Researcher: The target is a YlxR family protein from an Actinomycetota bacterium, possibly just one domain, and the binder is an 88-residue minibinder.

Target sequence: MLKKEPIRTCVGCRQKKPKTKLVRIVKEHKEVIIDDTGKKSGRGAYICLNEKCIEQALRSDSLSRALKCTFDEKTLAAELLKKAGHKNDQTSQGNG

Starting binder: QEPYAYIEKEDDNKFVVDLDIDGVDYNMNAVIEDGKLKLTIINDDDEEVTMTLEGKIYAYQDKDGNYRFAGDKSDQEILDSMIALALQ

This is the structural model for those sequences.
């Protein structure tokens, strides 16, 4: 049996990936935020940090359904897209 | 897909439980004190909900290095309690 990294499904592309390859989104105190530690309590959803998945999740309300709450999806998407820009730098030069 | 829990150790007696139920992720805090497992989660109403399991519960690592809880309760009983807490 392989070690043990949890696998999660991206709400955008629906592909299964190691949780360390995804970004966790969590509801915390009536706000929906990016969970940078991956350890914040409560219900969470996972998404690939790229434009396709972020825009697909926005179009399909996948985050609202996964988190069972209504929130400012466009502001969260903008934060995710900004992080995806940094990841593009990381992919080419390895800095985030 | 069957529910499963992944457990990460945070400190001597503190853990984070990463629970997957039908593709939905729930993280809860777990503390072991005096053979009791105290599970705490923030629910959908932003309320802290706690459940305490008795039964001389302890944490160990299995052959693959995964943390598990064990004691007088079965693995399934502990998992069922985690699921019940997450869905409150």
């Amino acid at each position: 049996m392989l070690k043990k990294e949890p696998i999660r499904t991206c709400v955008g592309c629906r592909q299964k990936k190691p949780k360390t390859k995804l970004v966790r989104i969590v509801k915390e105190h009536k706000e929906v935020i990016i969970d940078d530690t991956g350890k914040k309590s409560g219900r969470g959803a996972y998404i690939c940090l790229n434009e396709k998945c972020i825009e697909q999740a926005l179009r399909s309300d996948s985050l609202s359904r996964a988190l069972k709450c209504t929130f400012d999806e466009k502001t969260l998407a903008a934060e995710l897209l900004k992080k995806a820009g940094h990841k593009n730098d990381q992919t080419s030069q390895g800095n985030g | 897909q069957e529910p499963y829990a992944y457990i990460e150790k945070e400190d001597d007696n503190k853990f984070v439980v990463d629970l997957d139920i039908d593709g939905v992720d729930y993280n809860m805090n777990a503390v072991i004190e005096d053979g009791k497992l105290k599970l705490t989660i923030i629910n959908d109403d932003d309320e802290e909900v706690t459940m305490t399991l008795e039964g001389k519960i302890y944490a160990y690592q299995d052959k693959d290095g995964n943390y598990r809880f064990a004691g007088d309760k079965s693995d399934q009983e502990i998992l069922d309690s985690m699921i019940a807490l997450a869905l409150q």

What is the site like?

Modeller: It is rich in positive charge, with target R8, R24 and R43 on strands, K19 on a helix, and a loop running from G38 to G42. The binder meets it mainly through its strands. Every structure and effect here comes from computational prediction of the interface, not from measurement.

Researcher: What does E10L+D25R do to the starting binder?

Modeller: It ranks far lower, with no reliable bound model. Binder E10 forms a salt bridge with target K39, and binder D25 with target R8 and R24. Leucine cannot pair with a charge and arginine probably repels these partners, so either substitution could be responsible.

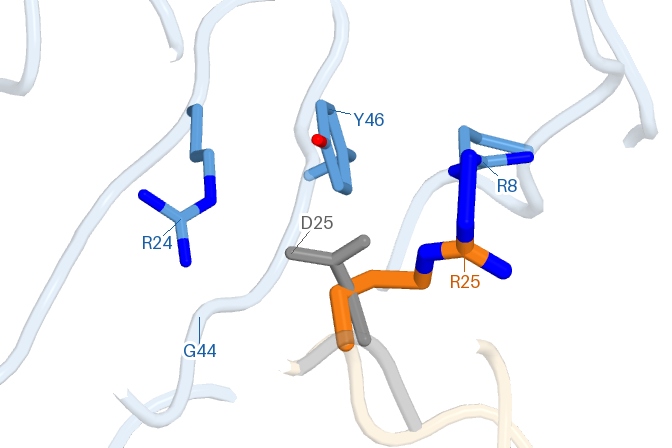
D25R near target R8, R24, G44 and Y46, with the old side chain gray, the new one orange and target residues blue. In every panel, a dashed line is a polar contact in that particular model; the text follows the consensus of the predictions, so the two can differ.

Researcher: And D25E alone?

Modeller: Predicted affinity falls, and the binder's placement becomes uncertain. Glutamate keeps the charge but is one carbon longer, which may fit poorly against the target arginines in this design.

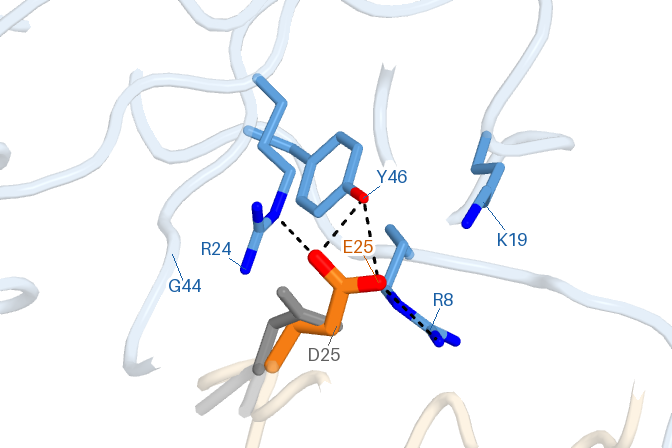
D25E near target R8, K19, R24, G44 and Y46.

Researcher: What about L19I, on the binder's second strand?

Modeller: It is predicted to be harmless, with no gain. The leucine only grazes target R8, and isoleucine makes no lasting contact. Elsewhere, binder V24 gains contact with target A66 while binder Y4 loses its hydrogen bond to target R8.

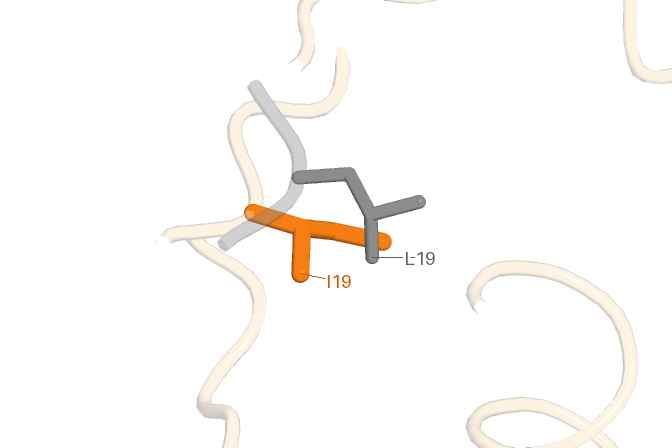
L19I, with no target residue close enough to draw.

Researcher: And L19I+I42R?

Modeller: This design ranks higher and becomes the current lead. On the binder's fourth strand, R42 keeps the isoleucine's contact and backbone hydrogen bond with target S41 and also reaches target E28. Since L19I alone is neutral, arginine probably supplies the gain, perhaps because its length and charge suit that acidic neighbour.

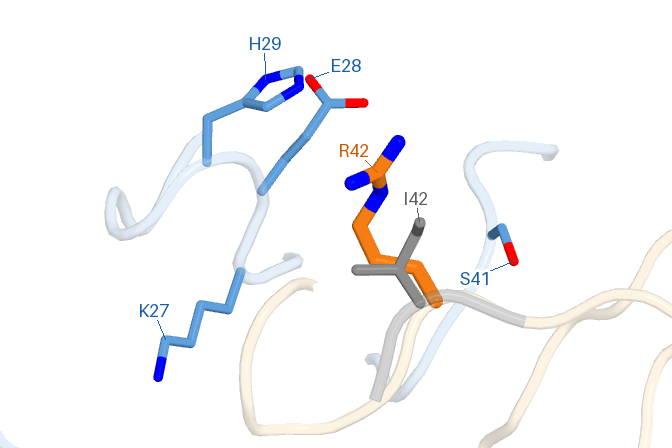
I42R near target K27, E28, H29 and S41.

Researcher: What happens on adding D18S?

Modeller: It is expected to enhance affinity and joins the current lead. The binder's second strand trades a salt bridge to target K19 for a serine hydrogen bond to target R8, and binder N27 gains a hydrogen bond to the target K40 backbone. A small polar group may fit here better than a carboxylate.

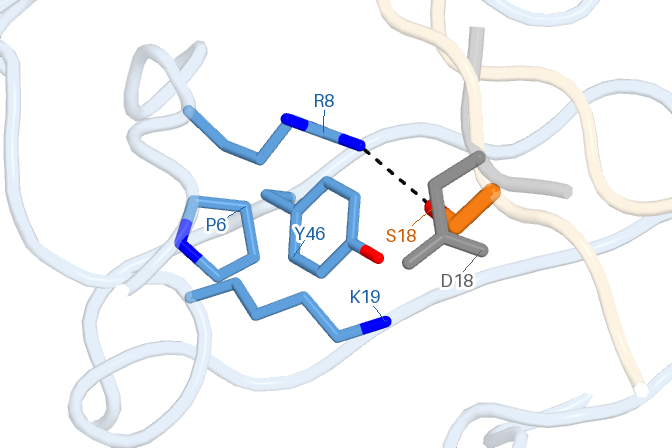
D18S near target P6, R8, K19 and Y46.

Researcher: Then D25E+K73L?

Modeller: The pair is predicted to bind better, so both enter the current lead. Binder E25 keeps the aspartate's contacts with target R8, R24, G44 and Y46, adding a salt bridge to K19 and a backbone hydrogen bond to R24. Binder loop position 73 has no lasting target contact either way. D25E ranks lower in the starting binder, so the difference could come from K73L or from earlier substitutions, such as D18S freeing target K19.

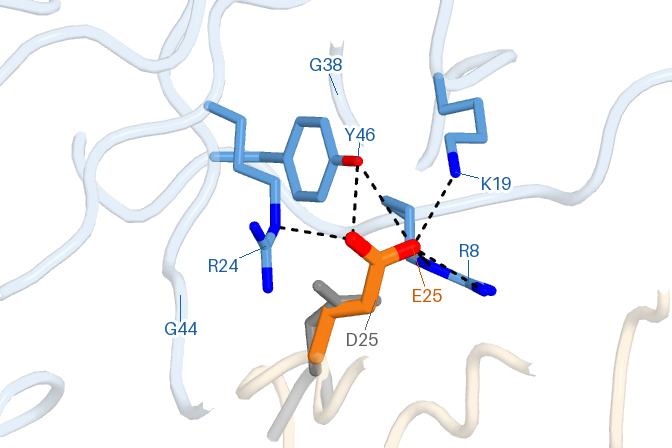
D25E near target R8, K19, R24, G38, G44 and Y46.

Researcher: How does E8W+D46N fare?

Modeller: Predicted affinity falls sharply. Binder E8 only brushes target K39, whereas tryptophan lies against target P6 and K19. Binder N46 still engages target H29 but loses the aspartate's hydrogen bond to the K30 backbone. Both remove negative charge near a basic surface, which may outweigh the new packing.

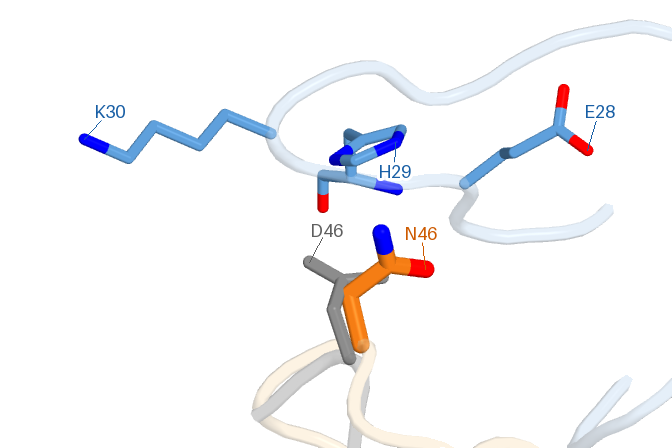
D46N near target E28, H29 and K30.

Researcher: What about S18D+R42A?

Modeller: That ranks far below the current lead, with no dependable bound arrangement. It replaces the binder serine that bonds to target R8, and alanine cannot match the arginine's reach to target E28 and the K27 backbone. Both losses may matter.

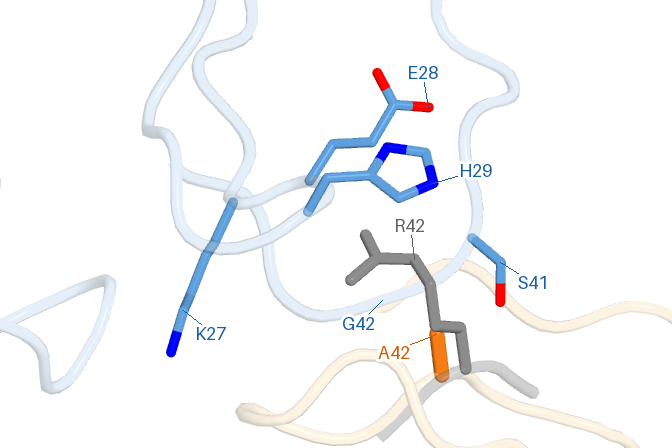
R42A near target K27, E28, H29, S41 and G42.

Researcher: And E25T+D44Y?

Modeller: It is expected to reduce affinity. Binder T25 hydrogen-bonds to target R24 and G44 but gives up the salt bridges to R8, K19 and R24. In a binder loop, Y44 bonds through its backbone to target K27 but loses the salt bridge to R43. Hydrogen bonds seem a poor replacement for these charge pairs.

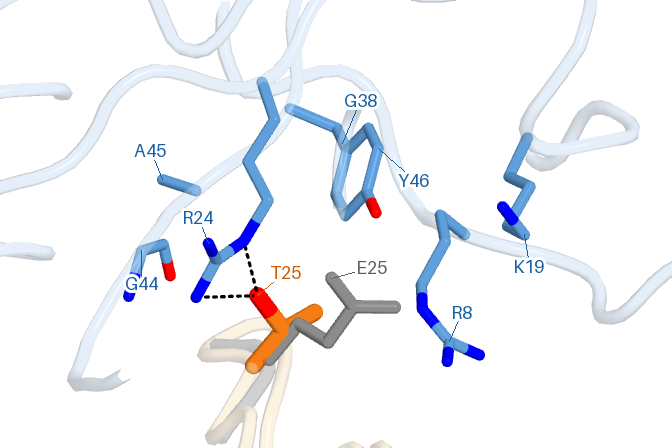
E25T near target R8, K19, R24, G38, G44, A45 and Y46.

Researcher: What does V24Y+I41L do?

Modeller: The design is predicted to bind much worse. Binder Y24 touches target R43 and A66 as valine does, but L41 only skims target G42, where isoleucine sits closely. Binder E25 also loses its salt bridge to target K19. Added bulk or altered branching may disturb how the strands settle.

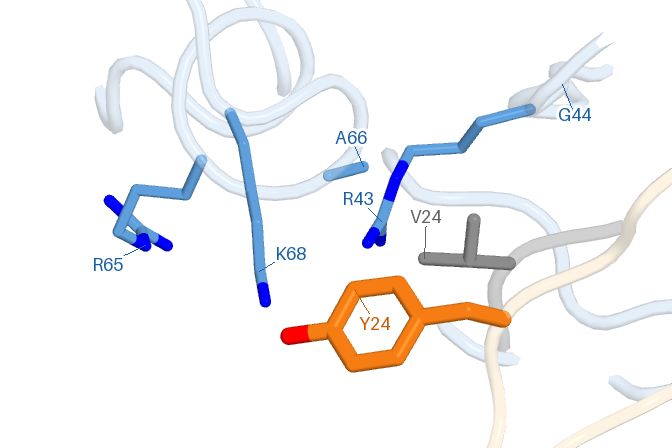
V24Y near target R43, G44, R65, A66 and K68.

Researcher: And S18W+R42S?

Modeller: It ranks far lower, and no trustworthy complex emerges. Tryptophan may crowd the spot where binder S18 meets target R8, while serine at 42 is probably too short to reach target E28.

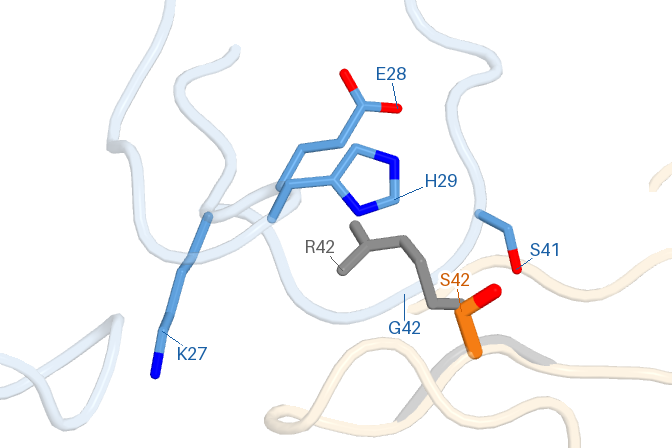
R42S, laid onto the earlier design's pose, near target K27, E28, H29, S41 and G42.

Researcher: How about S18G+D44N?

Modeller: This is predicted to be very harmful. Glycine loses the hydrogen bond to target R8. Binder N44 hydrogen-bonds to target K27, R43 and the L67 and K68 backbone, but cannot keep the R43 salt bridge. The new bonds apparently fail to offset the losses, and glycine may also loosen its strand.

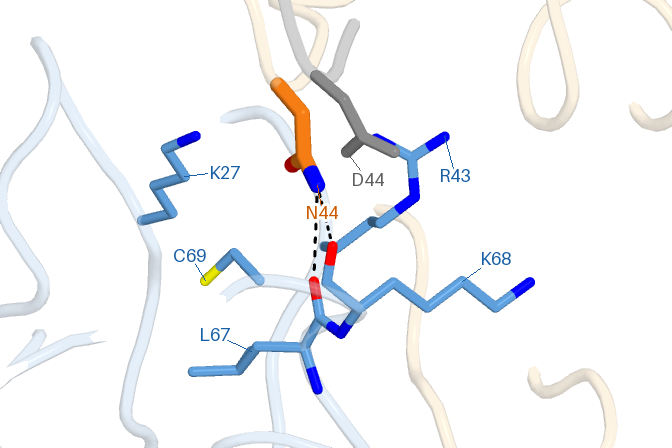
D44N near target K27, R43, L67, K68 and C69.

Researcher: What of Y6R, on the binder's first strand?

Modeller: Predicted affinity falls steeply. Both side chains rest against target P6, so the contacts do not explain it. An aromatic ring may suit proline better, and extra positive charge may be unwelcome here.

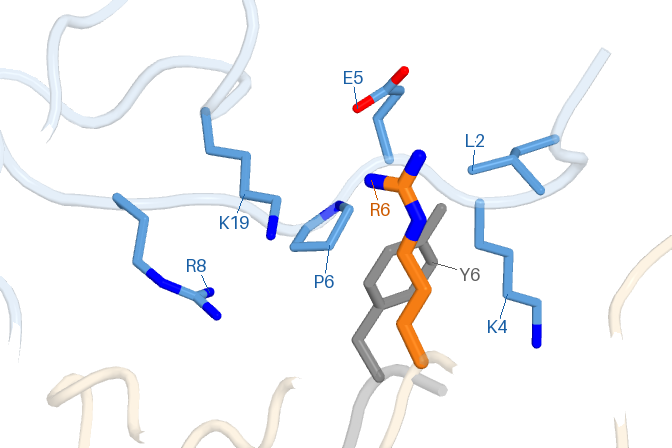
Y6R near target L2, K4, E5, P6, R8 and K19.

Researcher: And D20W+E25R?

Modeller: It ranks far lower, without a credible binding position. Binder D20, which lies against target R8, becomes bulky, and position 25 turns positive amid target R8, K19 and R24. Repulsion is a likely cause, as with E10L+D25R, though neither design isolates it.

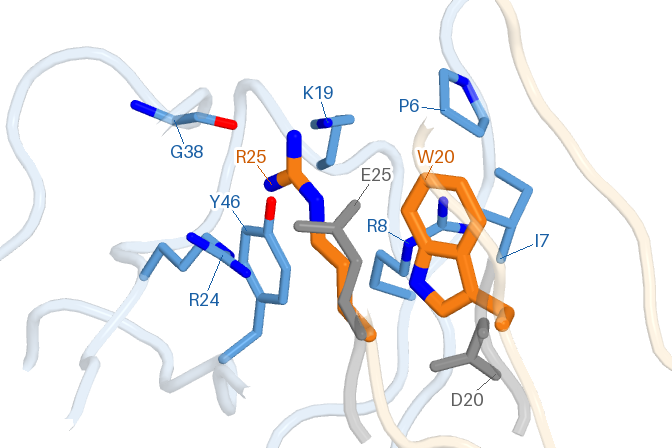
E25R and D20W, laid onto the earlier design's pose, near target P6, I7, R8, K19, R24, G38 and Y46.

Researcher: What happens with N27T+Y67F?

Modeller: The design is predicted to bind worse. Binder T27 keeps its backbone bonds to target S41 and G42 and gains a hydrogen bond to R24, but loses those to the G38 and K40 backbone. Asparagine's longer amide may suit that loop better. Binder position 67 also loses a faint touch on target K3, so the cause is not isolated.

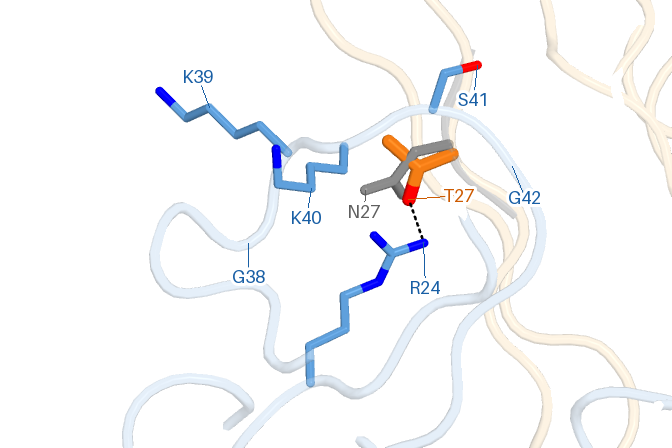
N27T near target R24, G38, K39, K40, S41 and G42.

Researcher: And D20Y alone?

Modeller: It ranks about level, leaving the current lead unchanged. Tyrosine still lies against target R8 and adds a hydrogen bond to the T9 backbone, while binder D46 loses its bond to target K30. Position 20 appears not to need a negative charge.

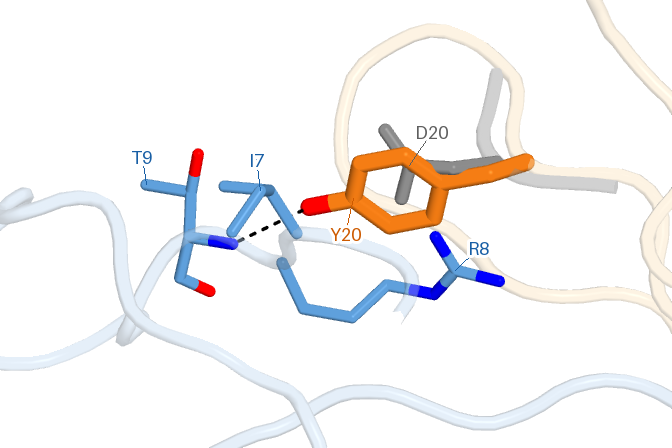
D20Y near target I7, R8 and T9.

Researcher: What about V24M+R42Y?

Modeller: It is expected to reduce affinity greatly, and the binder finds no convincing placement. Methionine replaces a compact valine against target R43 and A66, and tyrosine removes the positive charge beside target E28. Either could be the cause.

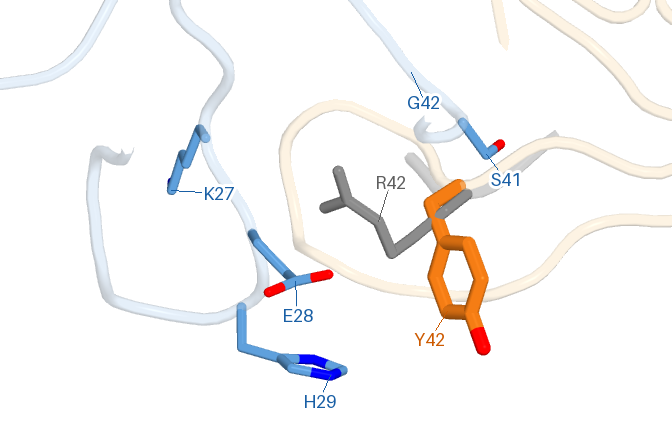
R42Y near target K27, E28, H29, S41 and G42.

Researcher: Which design is best overall?

Modeller: The one carrying D18S+L19I+D25E+I42R+K73L, which ranks far higher than the start and has a confidently predicted interface.

Final binder: QEPYAYIEKEDDNKFVVSIDIDGVEYNMNAVIEDGKLKLTIRNDDDEEVTMTLEGKIYAYQDKDGNYRFAGDLSDQEILDSMIALALQ

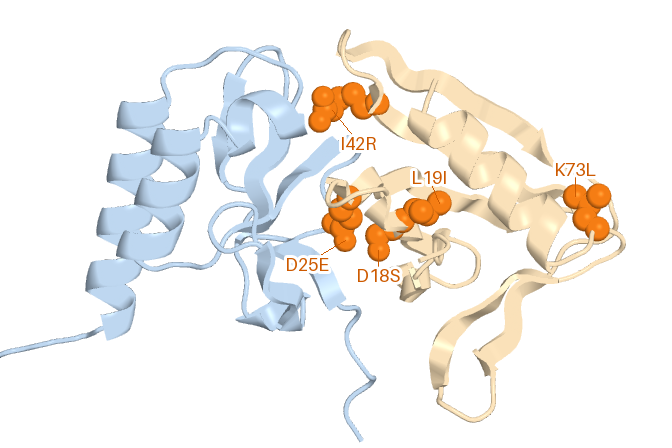
The final complex, with the target pale blue, the binder pale orange and side chains that differ from the start as orange spheres.

Researcher: So what does this target want from a binder?

Modeller: The predictions favor a strand that pairs its backbone with target G42 and G44, using binder positions 27 and 25. Position 25 suits an acid facing target R8, K19 and R24, with glutamate favored only alongside the other substitutions, and position 27 suits asparagine. They also favor a small hydroxyl at binder 18 for target R8, arginine at 42 beside target E28, and tyrosine at 6 against target P6.

With less certainty, because these change only in pairs, they favor keeping binder V24 and I41 for close packing, and acids at 10, 44 and 46 facing target K39, R43 and the H29 and K30 loop. Binder 19 tolerates isoleucine and 20 tolerates tyrosine. The predictions argue against positive charge at binder 6 or 25, and against giving up salt bridges at 25 and 44 for extra hydrogen bonds or bulk.